# Designing a minibinder for a DUF192 protein

The target is a DUF192 domain-containing protein from Alphaproteobacteria.

Target sequence: MKRLRVAACALFLVTAAACAQQSETPGPSGESVGPNAETEVLTIESANGPVRFNVEIADDENERQHGLMYRSPLPDDRGMLFHFQEPEHASFWMRNTPSSLDIIFIGVDGRILNIAERTTPYSEAPIPATGLTRGVLEIRAGRAAELGIRAGDRVRHRIFPG

Starting binder: MVELLDFELGESSGNHPRGPLLAAEDEDGYRVVAMVFETDDEDRVSVYVFLFDEDGKLVAQEKREVELDPESVREAAEELIEEALEEV

All structures and outcomes here are computational predictions, untested by experiment.

## S13P+N15M+H16R+R74E

What happens to binding if we go with S13P+N15M+H16R+R74E? It is predicted to weaken, so the starting binder remains the running best.

In the binder's loop, N15 pairs its backbone with the target's Q65 and W93. M15 loses those hydrogen bonds and only packs against target F84 and F92, while R16 leaves target R64 and Q65 for W93 and P126. The lost backbone pairing may be the main cost.

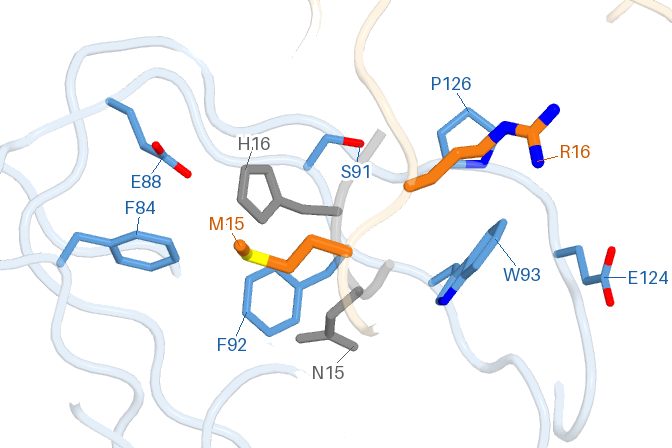
N15M+H16R near target F84, F92, W93 and P126, with old side chains gray, new ones orange and target residues blue. Dashes in these pictures mark polar contacts in a single prediction; the description keeps to bonds found in a majority of the models.

## M1F+E8D+R31Y+L68R

How does M1F+E8D+R31Y+L68R affect predicted binding? Decline, and a steep one.

No reliable bound arrangement emerges. In the running best, M1 and E8 touch the target's K2 and L11, and R31 hydrogen-bonds to the backbone of target T130. Disturbing any of these could matter.

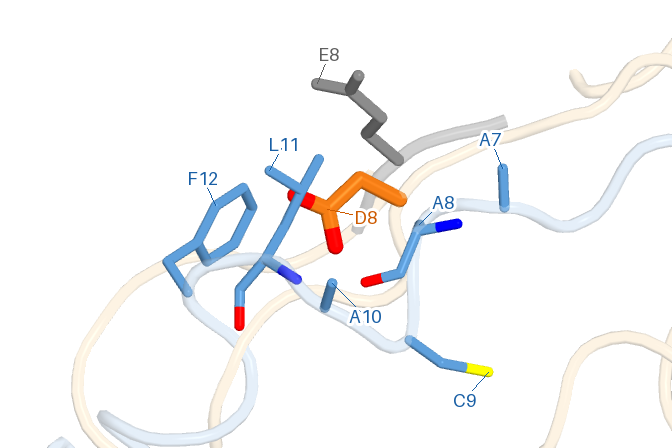
E8D, overlaid on the earlier pose near target L11.

## G14A+D40E+F50R+L68I

A basic question, but what does G14A+D40E+F50R+L68I do to affinity? It sharply reduces predicted affinity.

The binder's placement becomes uncertain. G14 normally makes backbone hydrogen bonds to target Q65 and W93, and F50 rests on target P128. Alanine may strain the loop, and charged arginine seems a poor substitute for a ring lying against proline.

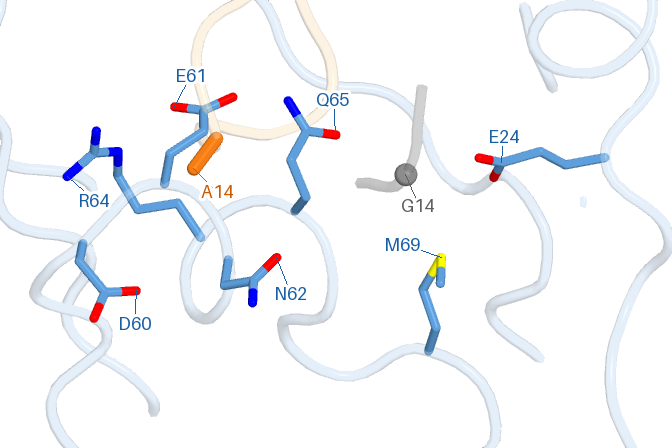
G14A, overlaid on the earlier pose near target Q65 and M69.

## N15R+H16L+E25V+K63F

What happens to binding with N15R+H16L+E25V+K63F? It is predicted to improve, and this design becomes the running best.

R15 keeps the backbone pairing with target Q65 and W93. Its long, positive side chain adds a salt bridge to the target's E138, hydrogen bonds to T97 and the W93 backbone, and packing against M69. L16 retains histidine's packing partners and adds target F84, a natural match for leucine. V25 and F63 make no lasting contact, so the loop pair probably supplies the gain, though neither is tested alone.

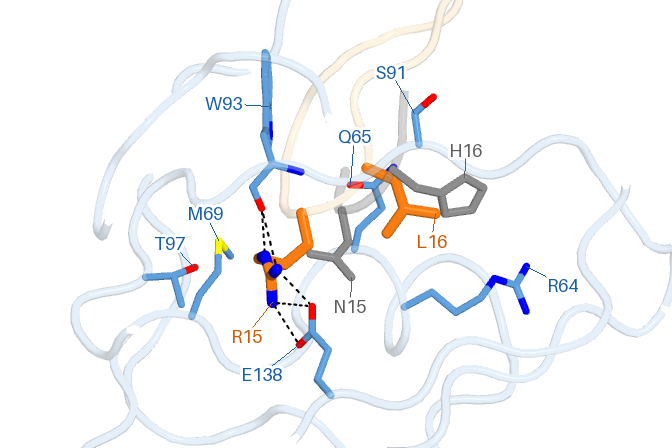
N15R+H16L among target Q65, M69, W93, T97 and E138.

## L16H+P17R+A24P+L68A

Which word sums up predicted binding after L16H+P17R+A24P+L68A? Decline.

R17 gains hydrogen bonds to the backbones of target S91 and E124, but gives up proline's packing against F92. The binder's backbone also loses bonds from S12 to target R95 and from G14 and R15 to target Q65. The new contacts may not repay this rearrangement.

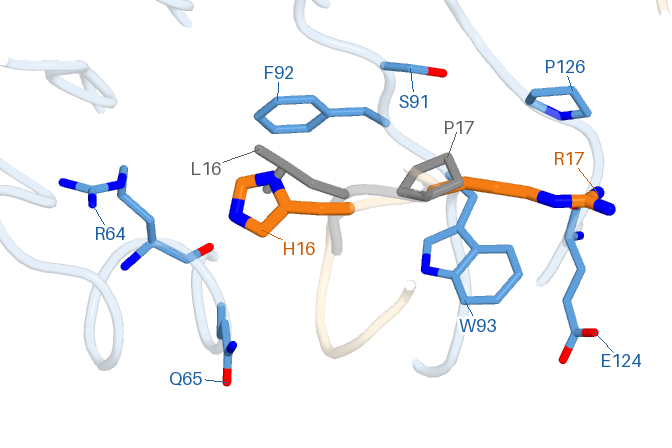
L16H+P17R near target R64, S91 and E124, with the old binder overlaid on the new pose.

## E3L+P17Y+E27D+E82K

Simply put, what does E3L+P17Y+E27D+E82K do to affinity? It is expected to lower it greatly.

There is no dependable complex to inspect. Of the replaced residues, only P17 steadily touches the target, at S91, F92, W93 and P126. Tyrosine may be too bulky there.

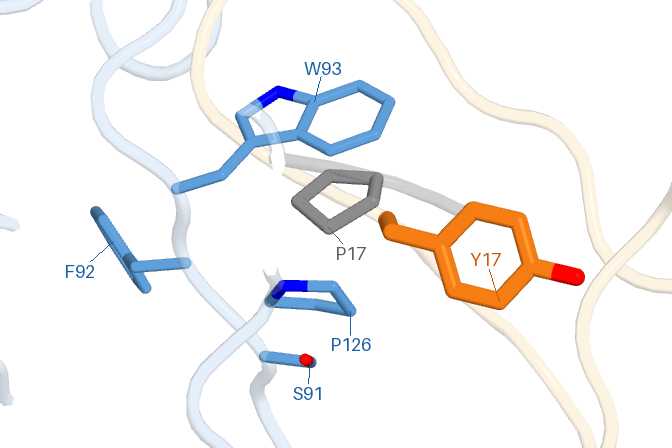
P17Y beside target S91, F92, W93 and P126.

## E3W+F37M+Y48F+I81Y

Where does binding go if we choose E3W+F37M+Y48F+I81Y? It gets weaker in the prediction.

On the binder's strands, M37 and F48 still meet target P126, but position 37 loses target S91. In the helix, Y81 drops isoleucine's contact with target L4. Some loop hydrogen bonds to target R95 and Q65 also disappear, so the cost may be spread out.

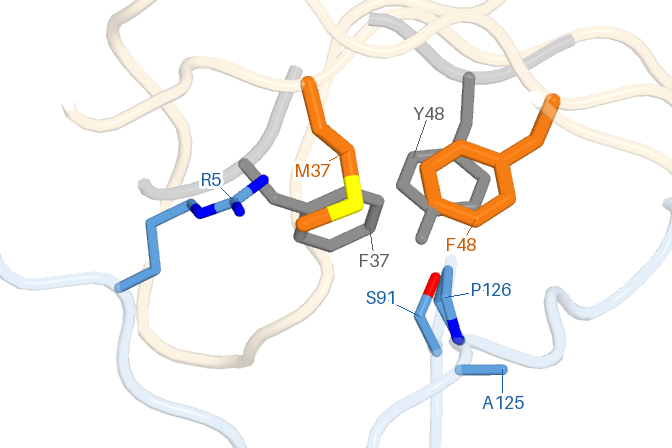
F37M+Y48F near target S91, A125 and P126.

## P17I+A24E

What is the forecast for binding with P17I+A24E? Decline.

I17 keeps proline's packing partners and pairs its backbone with target S91, while E24 only grazes the target. Loop bonds to target R95 and Q65 again go missing. Pairing with that serine's backbone is apparently not enough.

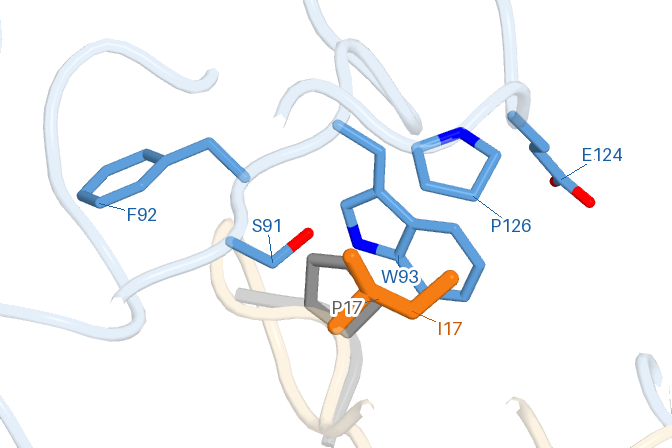
P17I beside target S91, F92, W93 and P126.

## D26T+M35F

Pardon the simple question, but what does D26T+M35F do to affinity? It cuts predicted affinity severely.

The binder finds no convincing placement. Both positions lie on strands, where D26 has no regular partner and M35 only brushes the target's H89, S91 and P128. A rigid ring might crowd that spot, but such slight contacts leave the result unexplained.

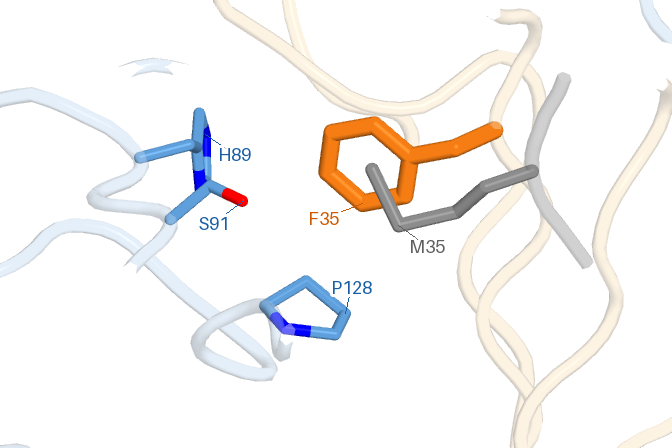
M35F near target H89, S91 and P128.

## G10P+P17S

What happens to binding if we take G10P+P17S? Modelled binding improves, and both substitutions join the running best.

Unlike proline, S17 has a backbone NH and a hydroxyl to offer. It pairs with the backbone of target S91 and adds side-chain hydrogen bonds to S91 and the F92 backbone, while still packing against W93 and P126. Some loop bonds to target Q65 vanish here too, so their loss alone cannot explain the earlier declines. P10 makes no persistent contact, but could help by stiffening the loop.

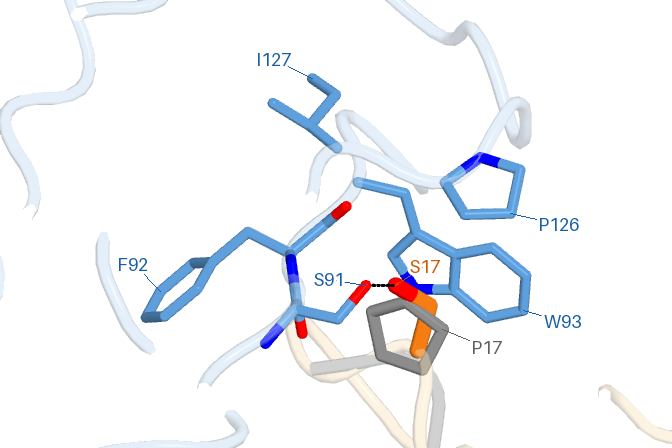
P17S beside target S91, F92, W93 and P126.

## V2Q+G14V

What is the expected binding consequence of V2Q+G14V? Decline, by a wide margin.

The complex cannot be modelled reliably. V2 has no steady contact to lose, whereas G14 bonds through its backbone to target W93. Branched valine may not fit the space or backbone shape that glycine allows.

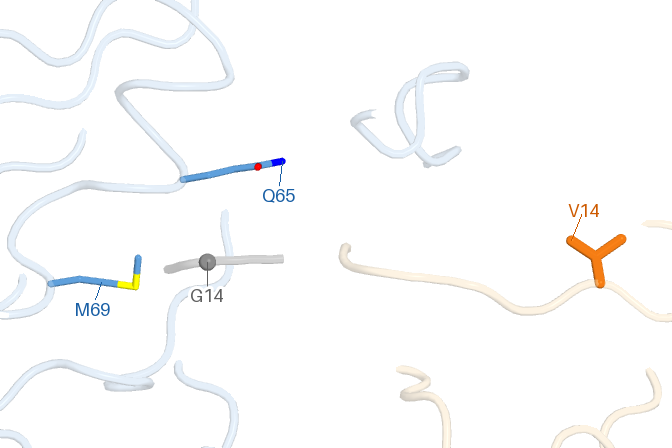
G14V, overlaid on the earlier pose near target Q65 and M69.

## L16G+R18Y+F50M+F52L

What does L16G+R18Y+F50M+F52L do to affinity? It is predicted to reduce it heavily.

The binder sits differently. G16 loses leucine's packing against target Q65 and F92, and neutral Y18 cannot keep arginine's salt bridges to target E61 and E88. M50 still reaches target P128, but L52 moves away to target N114. Both loop and strand seem to lose anchors.

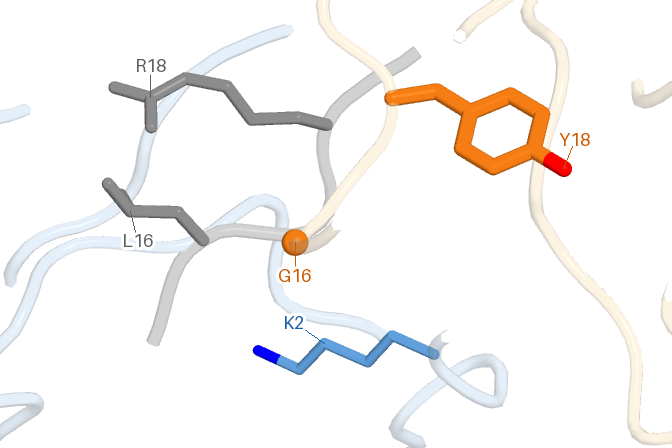
L16G+R18Y with target K2, the old binder overlaid on the new pose.

## L22I+Y48W

What becomes of binding with L22I+Y48W? Nothing much is predicted to change, so the running best stays.

The larger W48 keeps target P126 and also reaches A125, while I22 has no stable contact. Position 48 appears to tolerate a bigger aromatic ring without benefiting from it.

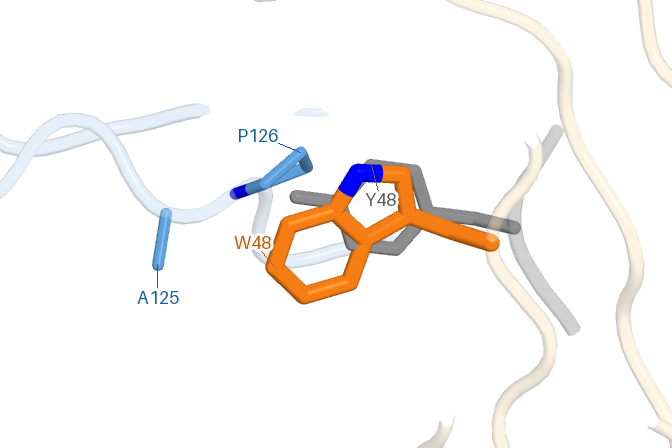
Y48W beside target A125 and P126.

## R15L+L16G+S17A+R18Y

What verdict describes modelled binding after R15L+L16G+S17A+R18Y? Decline, and a large one.

No trustworthy pose remains. These substitutions strip the loop of the charges that pair with the target's E138, E61 and E88, the hydroxyl that bonds to S91, and the leucine that lies against F92. The loop's backbone alone seems unable to hold it in place.

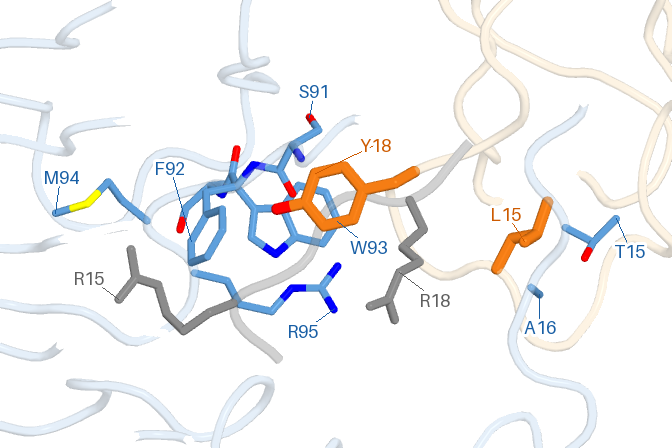
R15L+R18Y, overlaid on the earlier pose near target S91, F92 and W93.

## L9F+P10K+L16V+F52V

In plain terms, what does L9F+P10K+L16V+F52V do to affinity? It lowers computed affinity substantially.

The shorter V16 touches the target's R64 and F92 but loses Q65, and V52 keeps target T130 but loses P128. Valine may simply lack the reach. F9 and K10 have no steady partners, though removing proline could loosen the loop.

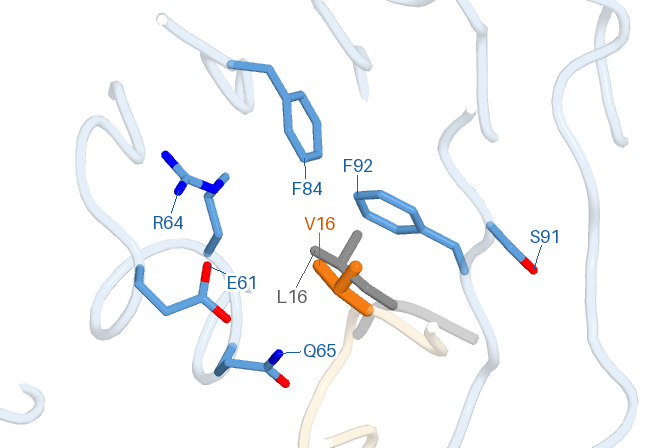
L16V near target R64, Q65 and F92.

## F7M+G14L+I81W+E82L

What happens to binding if we try F7M+G14L+I81W+E82L? It is predicted to get far weaker.

As in the other designs that replace G14, the binder has no clear placement. That points toward a need for glycine, although G14 never changes alone. Here the packing of F7 and I81 against target L13 and L4 may suffer too.

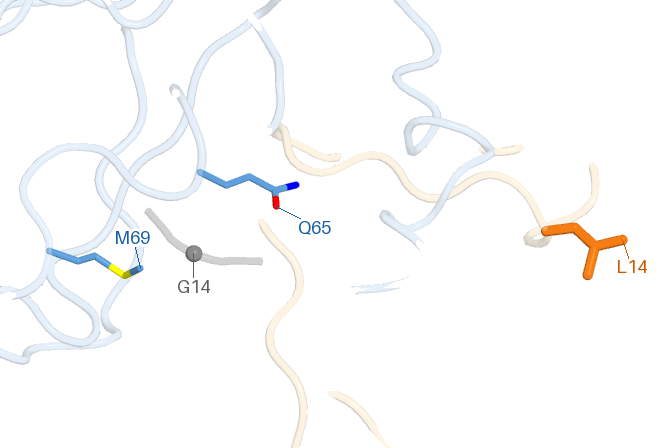
G14L, overlaid on the earlier pose near target Q65 and M69.

## S13L+L16F+R18H+E86M

Given one word, how does predicted binding respond to S13L+L16F+R18H+E86M? Decline, and a severe one.

The binder adopts another pose. Positions 13 and 16 lose their hold on target Q65, and H18 trades the salt bridges with target E61 and E88 for packing against the target's L13. Histidine, being mostly neutral, probably cannot stand in for arginine.

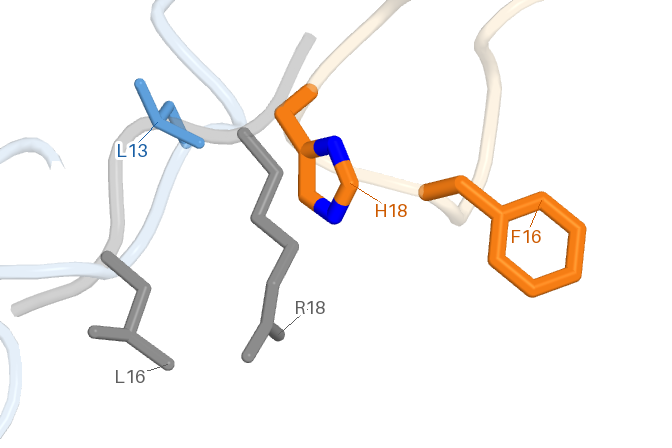
L16F+R18H with target L13, the old binder overlaid on the new pose.

## E11D+L21I

Excuse the basic question, but what does E11D+L21I do to affinity? It reduces it, according to the prediction.

Position 11 still has no steady partner, and I21 meets target H89 as leucine does. The binder's V33 loses target T130, while its loop regains backbone bonds to target Q65. These mixed changes do not clearly explain the decline.

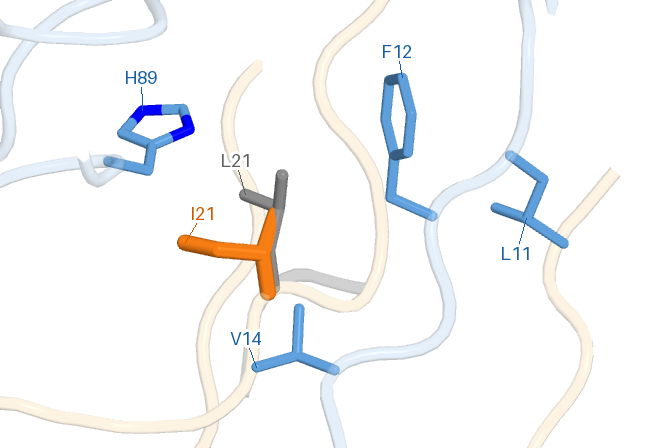
L21I near target H89, L11, F12 and V14.

## What this target wants from a binder

The best design overall carries G10P+N15R+H16L+P17S+E25V+K63F. It has a confidently modelled interface and is predicted to bind far better than the starting binder.

Final binder: MVELLDFELPESSGRLSRGPLLAAVDEDGYRVVAMVFETDDEDRVSVYVFLFDEDGKLVAQEFREVELDPESVREAAEELIEEALEEV

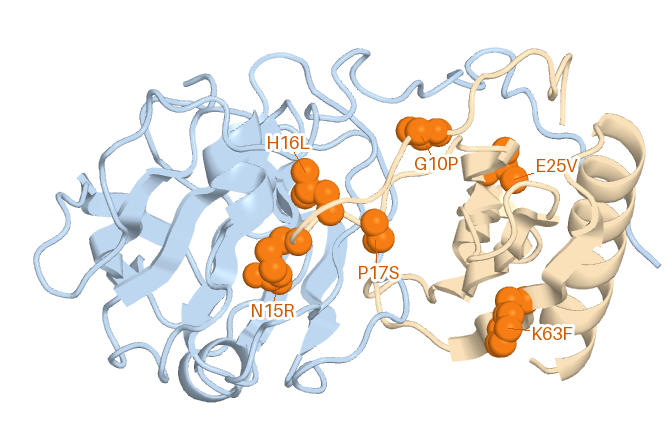
The final complex, with the target pale blue, the binder pale orange and side chains that differ from the start as orange spheres.

The predictions favor an interface centered on binder positions 14 to 18, though substitutions always come in groups, so individual roles are inferred. Glycine suits position 14. Arginine at 15 reaches target E138 and T97 while its backbone pairs with Q65 and W93. Leucine at 16 covers target Q65 and F92, a small, polar serine at 17 bonds to target S91, and arginine at 18 matches target E61 and E88.

A second patch comes from the binder's strands, where aromatic residues at 37, 48, 50 and 52 lie against the target's P126, P128 and T130. Tyrosine and tryptophan appear about equally suitable at 48.

The predictions argue against adding a side chain at 14, removing the positive charge at 15 or 18, or placing a large residue at 17. They also disfavor designs that replace L16, put phenylalanine at 35, or give up the rings at 37, 50 and 52.